Fitting a minibinder to a Caulobacteraceae nitroreductase

Much of this site offers a binder little to hydrogen-bond with. The target, a nitroreductase family protein from Caulobacteraceae, presents helices rich in alanine, strands bearing larger hydrophobic side chains, and flanking loops with scattered charges. The problem is to cover that uneven, greasy surface while satisfying the polar groups around it.

Target sequence: MPDHGKLAPWRFIILEGAGKARFVQQLEALAAGRADAAKLTAKLGKLKAPPLAVAVVSRTVTGEIPAWEQLMSAGAVCTTLTYAALAMGYGANWITDWYAYDEEAKTVLGLGDYEQVAGYVFLGTATEAPQERQRPDVKALTTRF

The starting binder has 71 residues, forming an N-terminal loop and two helices: SIRFAPSPWESDEALLRAVEALLAFASEAASLESGLMRADSDGDEERRRYYARRLVRLFRRFLRRFRRRRQ

The two are predicted to dock like this:
Amino acid sequence: MPDHGKLAPWRFIILEGAGKARFVQQLEALAAGRADAAKLTAKLGKLKAPPLAVAVVSRTVTGEIPAWEQLMSAGAVCTTLTYAALAMGYGANWITDWYAYDEEAKTVLGLGDYEQVAGYVFLGTATEAPQERQRPDVKALTTRF
Amino acid sequence: SIRFAPSPWESDEALLRAVEALLAFASEAASLESGLMRADSDGDEERRRYYARRLVRLFRRFLRRFRRRRQ
């Protein structure tokens, strides 16, 4: 049988405990050096709050599979992980925020060439029900061919 | 957004074990979905059935755990 695991264009970085604290510290230092330092620093609150974060890293491999399909499959991993965690009763939230895109933040994570963060999935015990928010209007987003 | 309990300690040990299981599930599901897409695109019916069967089995196992936890 083919080993489908060898065609996995993703990997995970687990951020918890002292390691997560060090990552946050390095991101705070990066944010402090930017023109919008206050805004970037404030956005780190979401990373600081959960006990555990998983960086889902897209790893594009050279081959017949298009790079955009590989990136989309890493996005599918993010969604599946989030829903599986919610189904098991954990709090879970998937975001990308500035530290998913920033080149210096990628260096802090030790990302190589052709790697990028598909998302940060925050995990833990939720203290309140998720807030209701406005849902997209599916009718407005849907057409028939 | 989700609010999390502030803790004077790190994540508990049970959460870390659950994370490993969640990552394995998400990784396997995405790999099987990618394999299914590729097999379908290649017109390889034997591989397509293999991946489809594995994906159904994976999700059935997961759903059984979800239902047991709700009971």
């Amino acid at each position: 049988m083919p080993d489908h695991g060898k065609l996995a264009p993703w990997r995970f970085i687990i951020l918890e405990g002292a390691g997560k604290a060090r990552f946050v510290q390095q991101l705070e230092a990066l944010a402090a050096g930017r023109a919008d330092a206050a805004k970037l620093t404030a956005k780190l609150g979401k990373l600081k709050a959960p006990p555990l974060a998983v960086a889902v890293v897209s790893r594009t491999v050279t081959g017949e599979i298009p790079a955009w399909e590989q990136l989309m499959s890493a996005g599918a991993v993010c969604t599946t992980l989030t829903y599986a965690a919610l189904a098991m009763g954990y709090g879970a939230n998937w975001i990308t925020d500035w530290y998913a895109y920033d080149e210096e933040a990628k260096t802090v994570l030790g990302l190589g060439d052709y790697e990028q963060v598909a998302g940060y999935v925050f995990l833990g015990t939720a203290t309140e029900a998720p807030q209701e928010r406005q849902r997209p209007d599916v009718k407005a987003l849907t057409t028939r061919f | 957004s989700i609010r999390f309990a502030p803790s004077p300690w790190e994540s508990d040990e049970a959460l870390l074990r659950a994370v490993e299981a969640l990552l394995a599930f998400a990784s396997e599901a995405a790999s099987l979905e990618s394999g299914l897409m590729r097999a379908d695109s290649d017109g390889d019916e034997e591989r397509r059935r293999y991946y489809a069967r594995r994906l159904v089995r994976l999700f059935r196992r997961f759903l059984r755990r979800f239902r047991r936890r709700r009971q």

Nothing here was tested at the bench; all structures and effects on binding are a model's predictions. Mutations always refer to the binder, and each candidate is built on the current lead, the best design so far.

Is the F4W candidate a stronger binder than the starting design, or a weaker one? Result: a stronger one, by prediction. In the binder's opening loop, F4 lies against target P50, G91, F122, L123 and G124. Tryptophan keeps these and reaches A49 and P51 as well, so its broader ring probably covers this largely nonpolar patch more fully. F4W becomes the current lead.

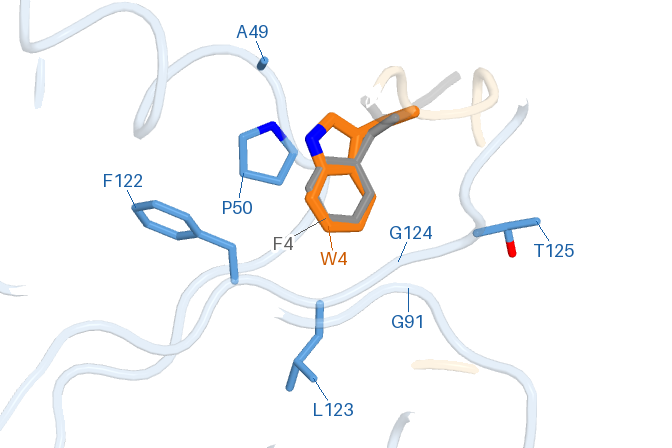
F4W near target P50, G91 and F122, with the old side chain gray, the new one orange and target residues blue. The close-ups each come from a single predicted structure, whose polar contacts are dashed; the description keeps to bonds found in a majority of the models.

In which direction does S7A+L32F push binding? Result: nowhere; predicted binding stays put. Loop residue S7 only grazes target P51, and alanine makes no lasting contact. Position 32, in the first helix, stays clear of the target as either residue. The lead is unchanged.

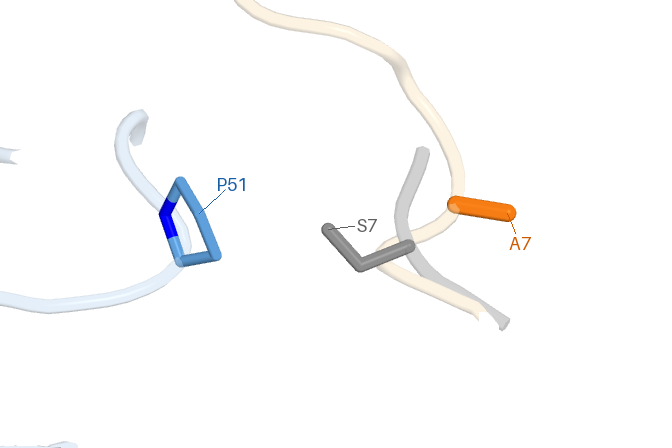
S7A beside target P51.

Might F66K+Q71N be expected to bind more poorly? Result: no, it should bind better. F66, in the second helix, rests on target A87, while lysine touches both A87 and M88. Its long carbon chain can plausibly lie along them with the charged tip in water. The terminal residue 71 has no stable contact either way, but the mutations are not tested separately, so neither can claim the gain. Both join the lead.

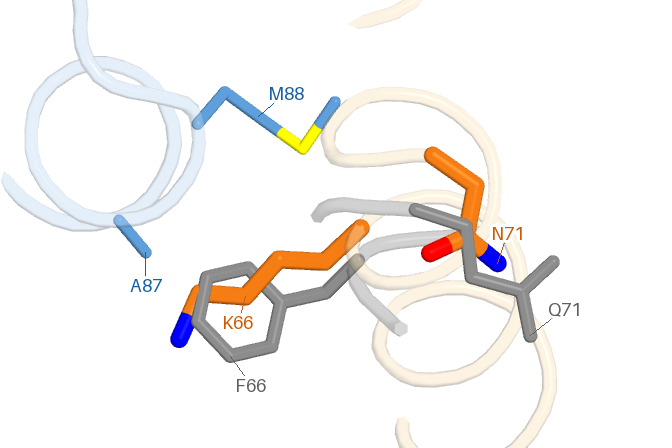
F66K+Q71N, with target A87 and M88.

What happens to binding with E10F+F62N? Result: it likely falls sharply. In the second helix, F62 covers target A84, A87 and M88, and the small, polar asparagine lets go of them all. In the loop, E10 gives up its contact with target P51 for a phenylalanine that merely skims Y90 and T125. Uncovering the hydrophobic patch is a plausible cause, though either mutation could contribute. Both are dropped.

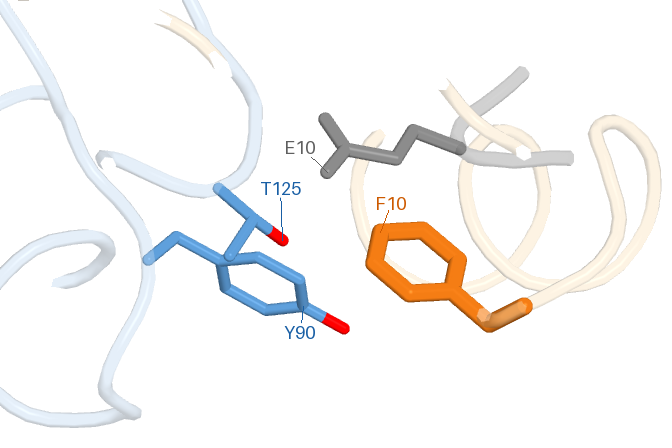
E10F near target Y90 and T125, with the old binder overlaid on the new pose.

How does M37K+Y51F alter recognition of the target? Result: predicted recognition is about the same. Binder M37 loses a faint contact with target E69, and lysine forms no salt bridge in its place. Binder Y51 brushes target D3 and H4, while phenylalanine settles against D3. These marginal contacts seem to count for little, and the lead stays.

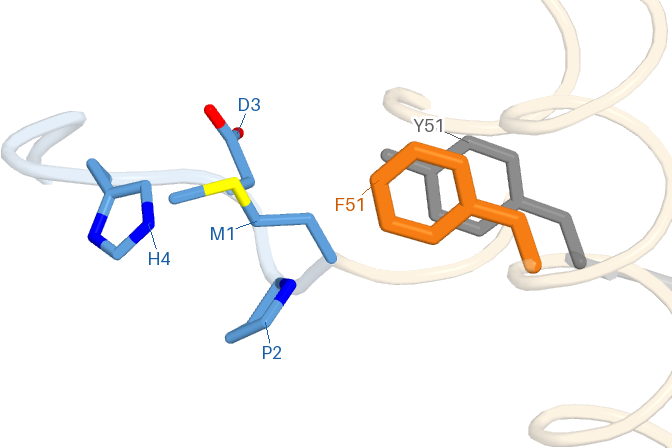
Y51F beside target residues M1 to H4.

What would D42A+R65L do to complex formation? Result: it is predicted to be essentially unaffected. Binder position 42 is out of contact before and after. R65, in the second helix, just reaches target M88, and leucine does not hold on to it, despite being hydrophobic. Neither mutation is kept.

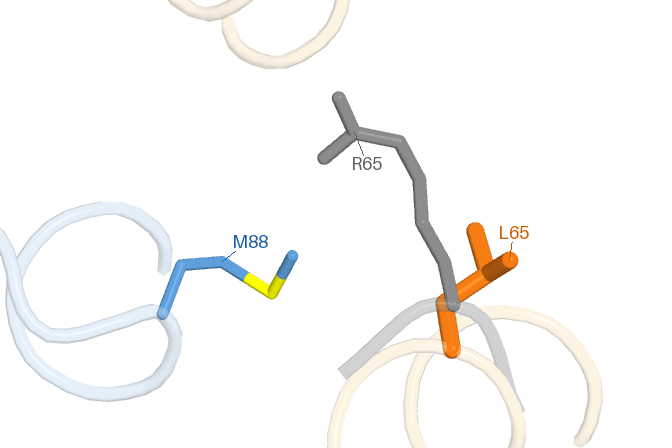
R65L near target M88.

Which describes S27A+F62E, a stronger binder than the current lead or a weaker one? Result: a weaker one, in the model. S27, in the first helix, hydrogen-bonds to target W10 and sits against W10 and F12; alanine retains only the packing with W10. Glutamate at binder position 62 loses target A84 and A87 and scarcely reaches M88. Either loss could explain the decline, and the pair is discarded.

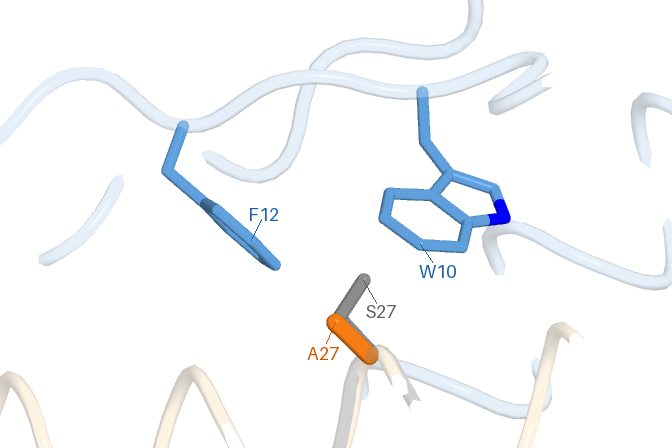
S27A with target W10 and F12.

Which way does S34V+R47K move binding? Result: it is computed to stay level. Binder S34 lightly touches target S73, and valine adds only a glancing contact with I65. Binder R47 loses its slight hold on target P2 on becoming lysine. Neither position engages firmly, and the lead stands.

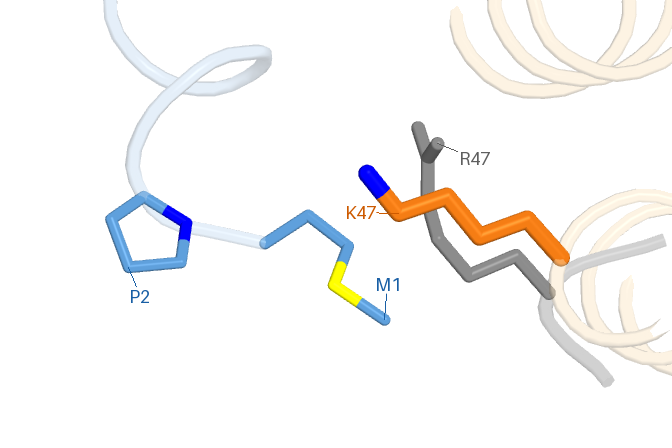
R47K near target M1 and P2.

Should we expect poorer binding from A30V? Result: no, better binding is expected. In the lead, this first-helix alanine touches only target W10. Valine also reaches S73, A76 and V77, suggesting that its extra methyl groups fill spare room between W10 and the target helix. Nearby, binder E28 gains a salt bridge to target K6, and binder S31 a hydrogen bond to the backbone of target L7. A30V is carried forward.

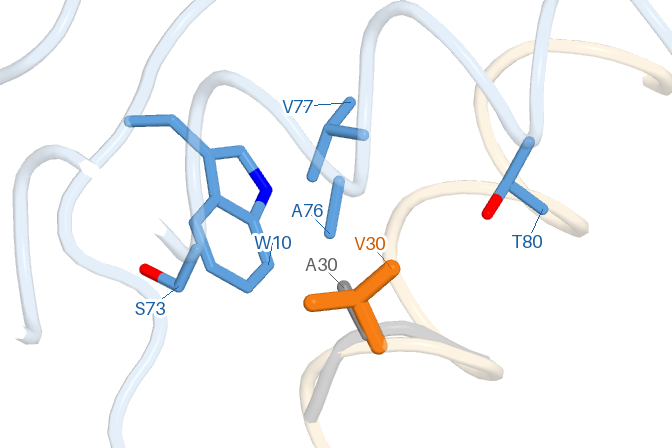
A30V among target W10, S73, A76, V77 and T80.

What becomes of binding with R69Y? Result: it likely stays put. Near the end of the binder's second helix, neither arginine nor tyrosine holds a steady contact in this comparison. The salt bridge from binder E28 to target K6 disappears without evident cost. R69 remains.

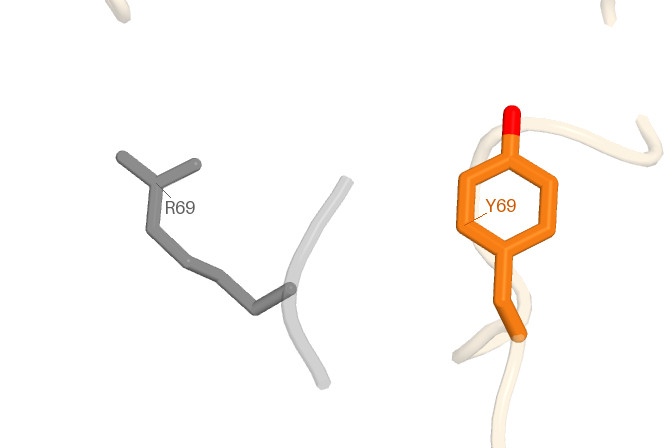
R69Y, with the old binder overlaid on the new pose and no target residue near enough to draw.

How does R3N change the way the binder recognises its target? Result: the model sees little difference. Binder residue 3 hydrogen-bonds to target T127 through its backbone, which asparagine does just as arginine did. A hydrogen bond to target E128 appears, while binder E28 again loses target K6. The lead keeps R3.

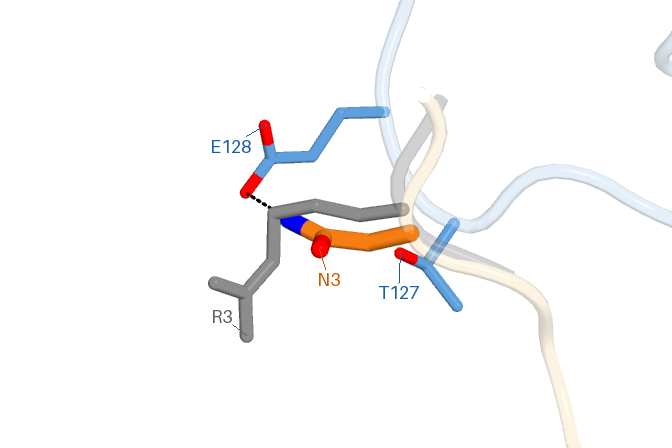
R3N beside target T127 and E128.

What is the outlook for complex formation with I2V? Result: no real change is predicted. Binder I2 lies against target A92, N93 and A126. Valine, one carbon smaller, loses A92 but keeps the others, which appears to be enough. I2 stays in the lead.

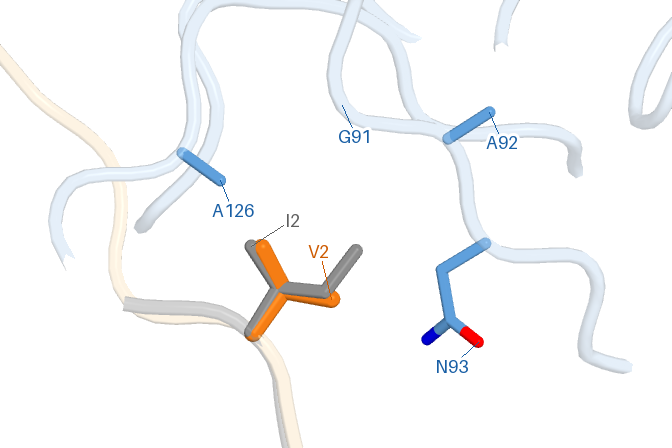
I2V with target G91, A92, N93 and A126.

Is L16R+R70A stronger or weaker than the current lead? Result: neither; it is modelled to bind equivalently. In the first helix, L16 leans on target I14, whereas arginine forms a salt bridge with target E16. An exposed ion pair may simply offset the lost hydrophobic contact. Binder position 70 is away from the target either way. The pair is not adopted.

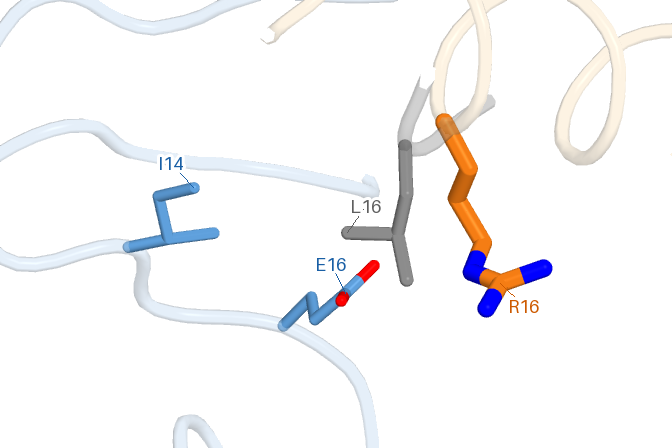
L16R with target I14 and E16.

In which direction does R3N+R65E push binding? Result: upward, by prediction. Binder N3 preserves the backbone bonds to target T127, while E65 settles against target M88, which arginine only grazed. Since R3N alone was neutral on this same lead, the gain probably comes from R65E or from the combination. Glutamate may also relieve repulsion within the arginine-rich second helix. Both mutations enter the lead.

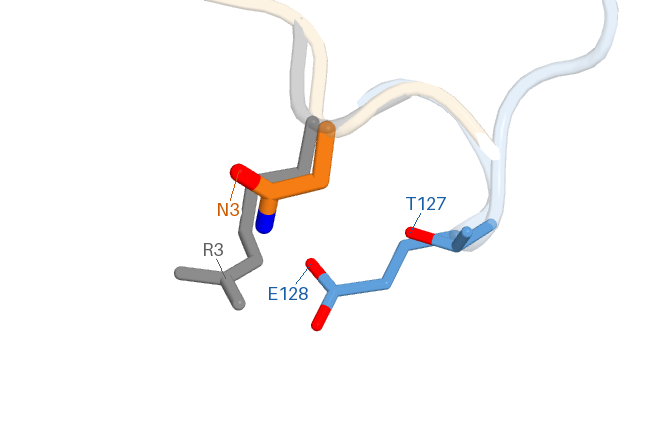
R3N next to target T127 and E128.

Might V30A be expected to bind more poorly? Result: yes, poorer binding is expected. Returning to alanine leaves the contact with target W10 but gives up S73, A76 and V77. Binder R69, which engages target M88 in this lead, also lets go. The reversal supports the idea that valine fills useful space, and V30 stays.

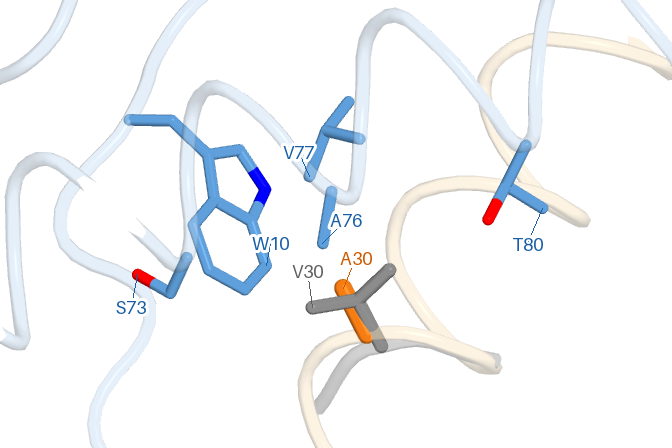
V30A among target W10, S73, A76, V77 and T80.

What happens to binding with S27V+V30M? Result: it likely drops a long way. Valine at binder position 27 still lies against target W10 and F12 but cannot make serine's hydrogen bond. Methionine at 30 keeps valine's partners and adds target P2. Meanwhile, binder L23 loses target V54 and binder A26 loses target L81, hinting that the bulkier pair props the helix off the surface. The blame cannot be divided, and neither is kept.

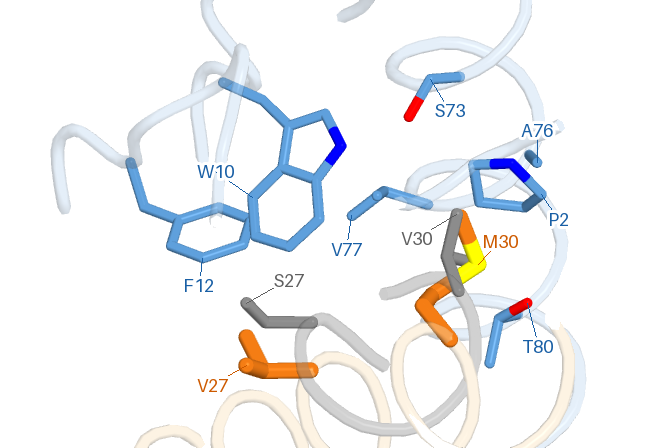
S27V+V30M with target P2, W10, F12, S73, A76, V77 and T80.

How does F62A alter recognition? Result: predicted recognition is far worse. Alanine cannot reach target A84, A87 or M88, all of which the ring covered, and binder L15 also slips off target L52. This single mutation shows how much the modelled complex depends on F62, in keeping with the declines of the asparagine and glutamate candidates. F62 is retained.

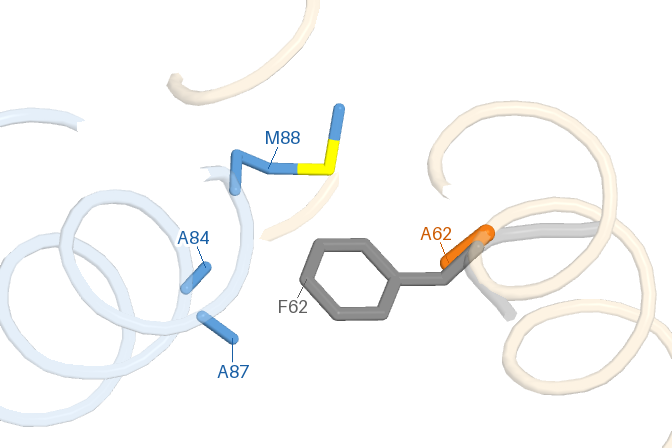
F62A opposite target A84, A87 and M88.

How should S27E affect complex formation? Result: it is predicted to be disfavoured. Glutamate remains against target W10 and F12 but loses the hydrogen bond to W10, and it puts a charge beside aromatic rings, where shedding water is probably costly. Alanine and valine lacked that bond too. The lead keeps S27.

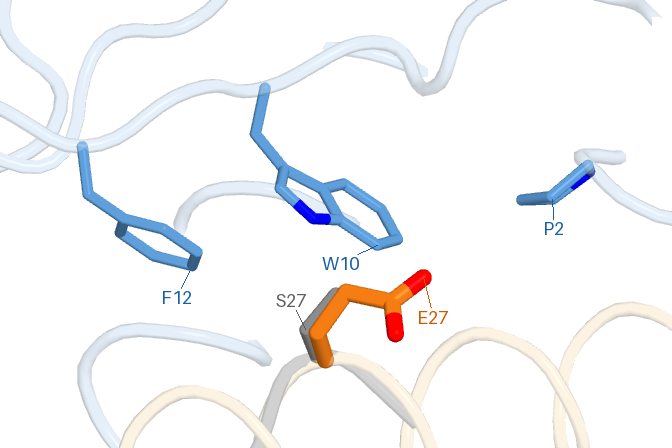
S27E with target P2, W10 and F12.

The best design overall carries R3N+F4W+A30V+R65E+F66K+Q71N. It is predicted to bind far better than the start, and its interface is modelled with confidence.

Final sequence: SINWAPSPWESDEALLRAVEALLAFASEAVSLESGLMRADSDGDEERRRYYARRLVRLFRRFLREKRRRRN

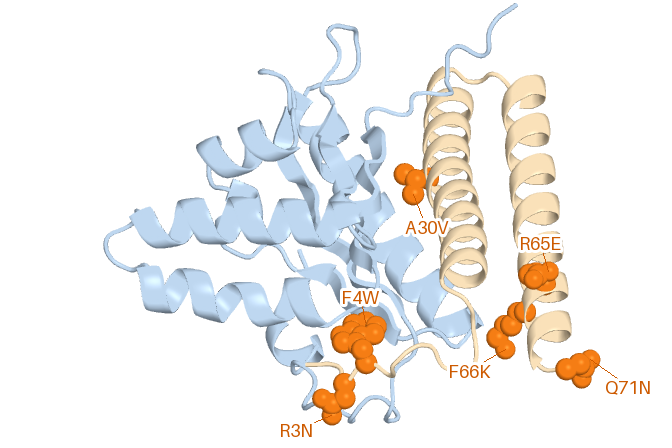
The final complex, with the target pale blue, the binder pale orange and side chains that differ from the start as orange spheres.

So what does this target want? The predictions favor well-fitted hydrophobic side chains at three binder positions: tryptophan at 4, over target A49 to P51 and F122 to G124; valine at 30, between target W10 and V77; and phenylalanine at 62, over target A84, A87 and M88. Binder L15, V19, L22, L23, F25 and A26 line the rest of the nonpolar interface, though none was varied.

Among polar contacts, the predictions favor a small serine at binder position 27, hydrogen-bonded to target W10, and a loop whose backbone at 3 and 5 pairs with target T127 and T125. Long, charged side chains at binder 65 and 66 appear to suit the area around target M88, although each arrived with a second mutation.

The changes to avoid are shrinking F62 or making it polar, cutting V30 back to alanine, putting glutamate at 27, and enlarging 27 and 30 together. Swaps at lightly engaged binder positions such as 7, 34, 37 and 47 bring little predicted benefit, and neither does the pair that adds a salt bridge at 16.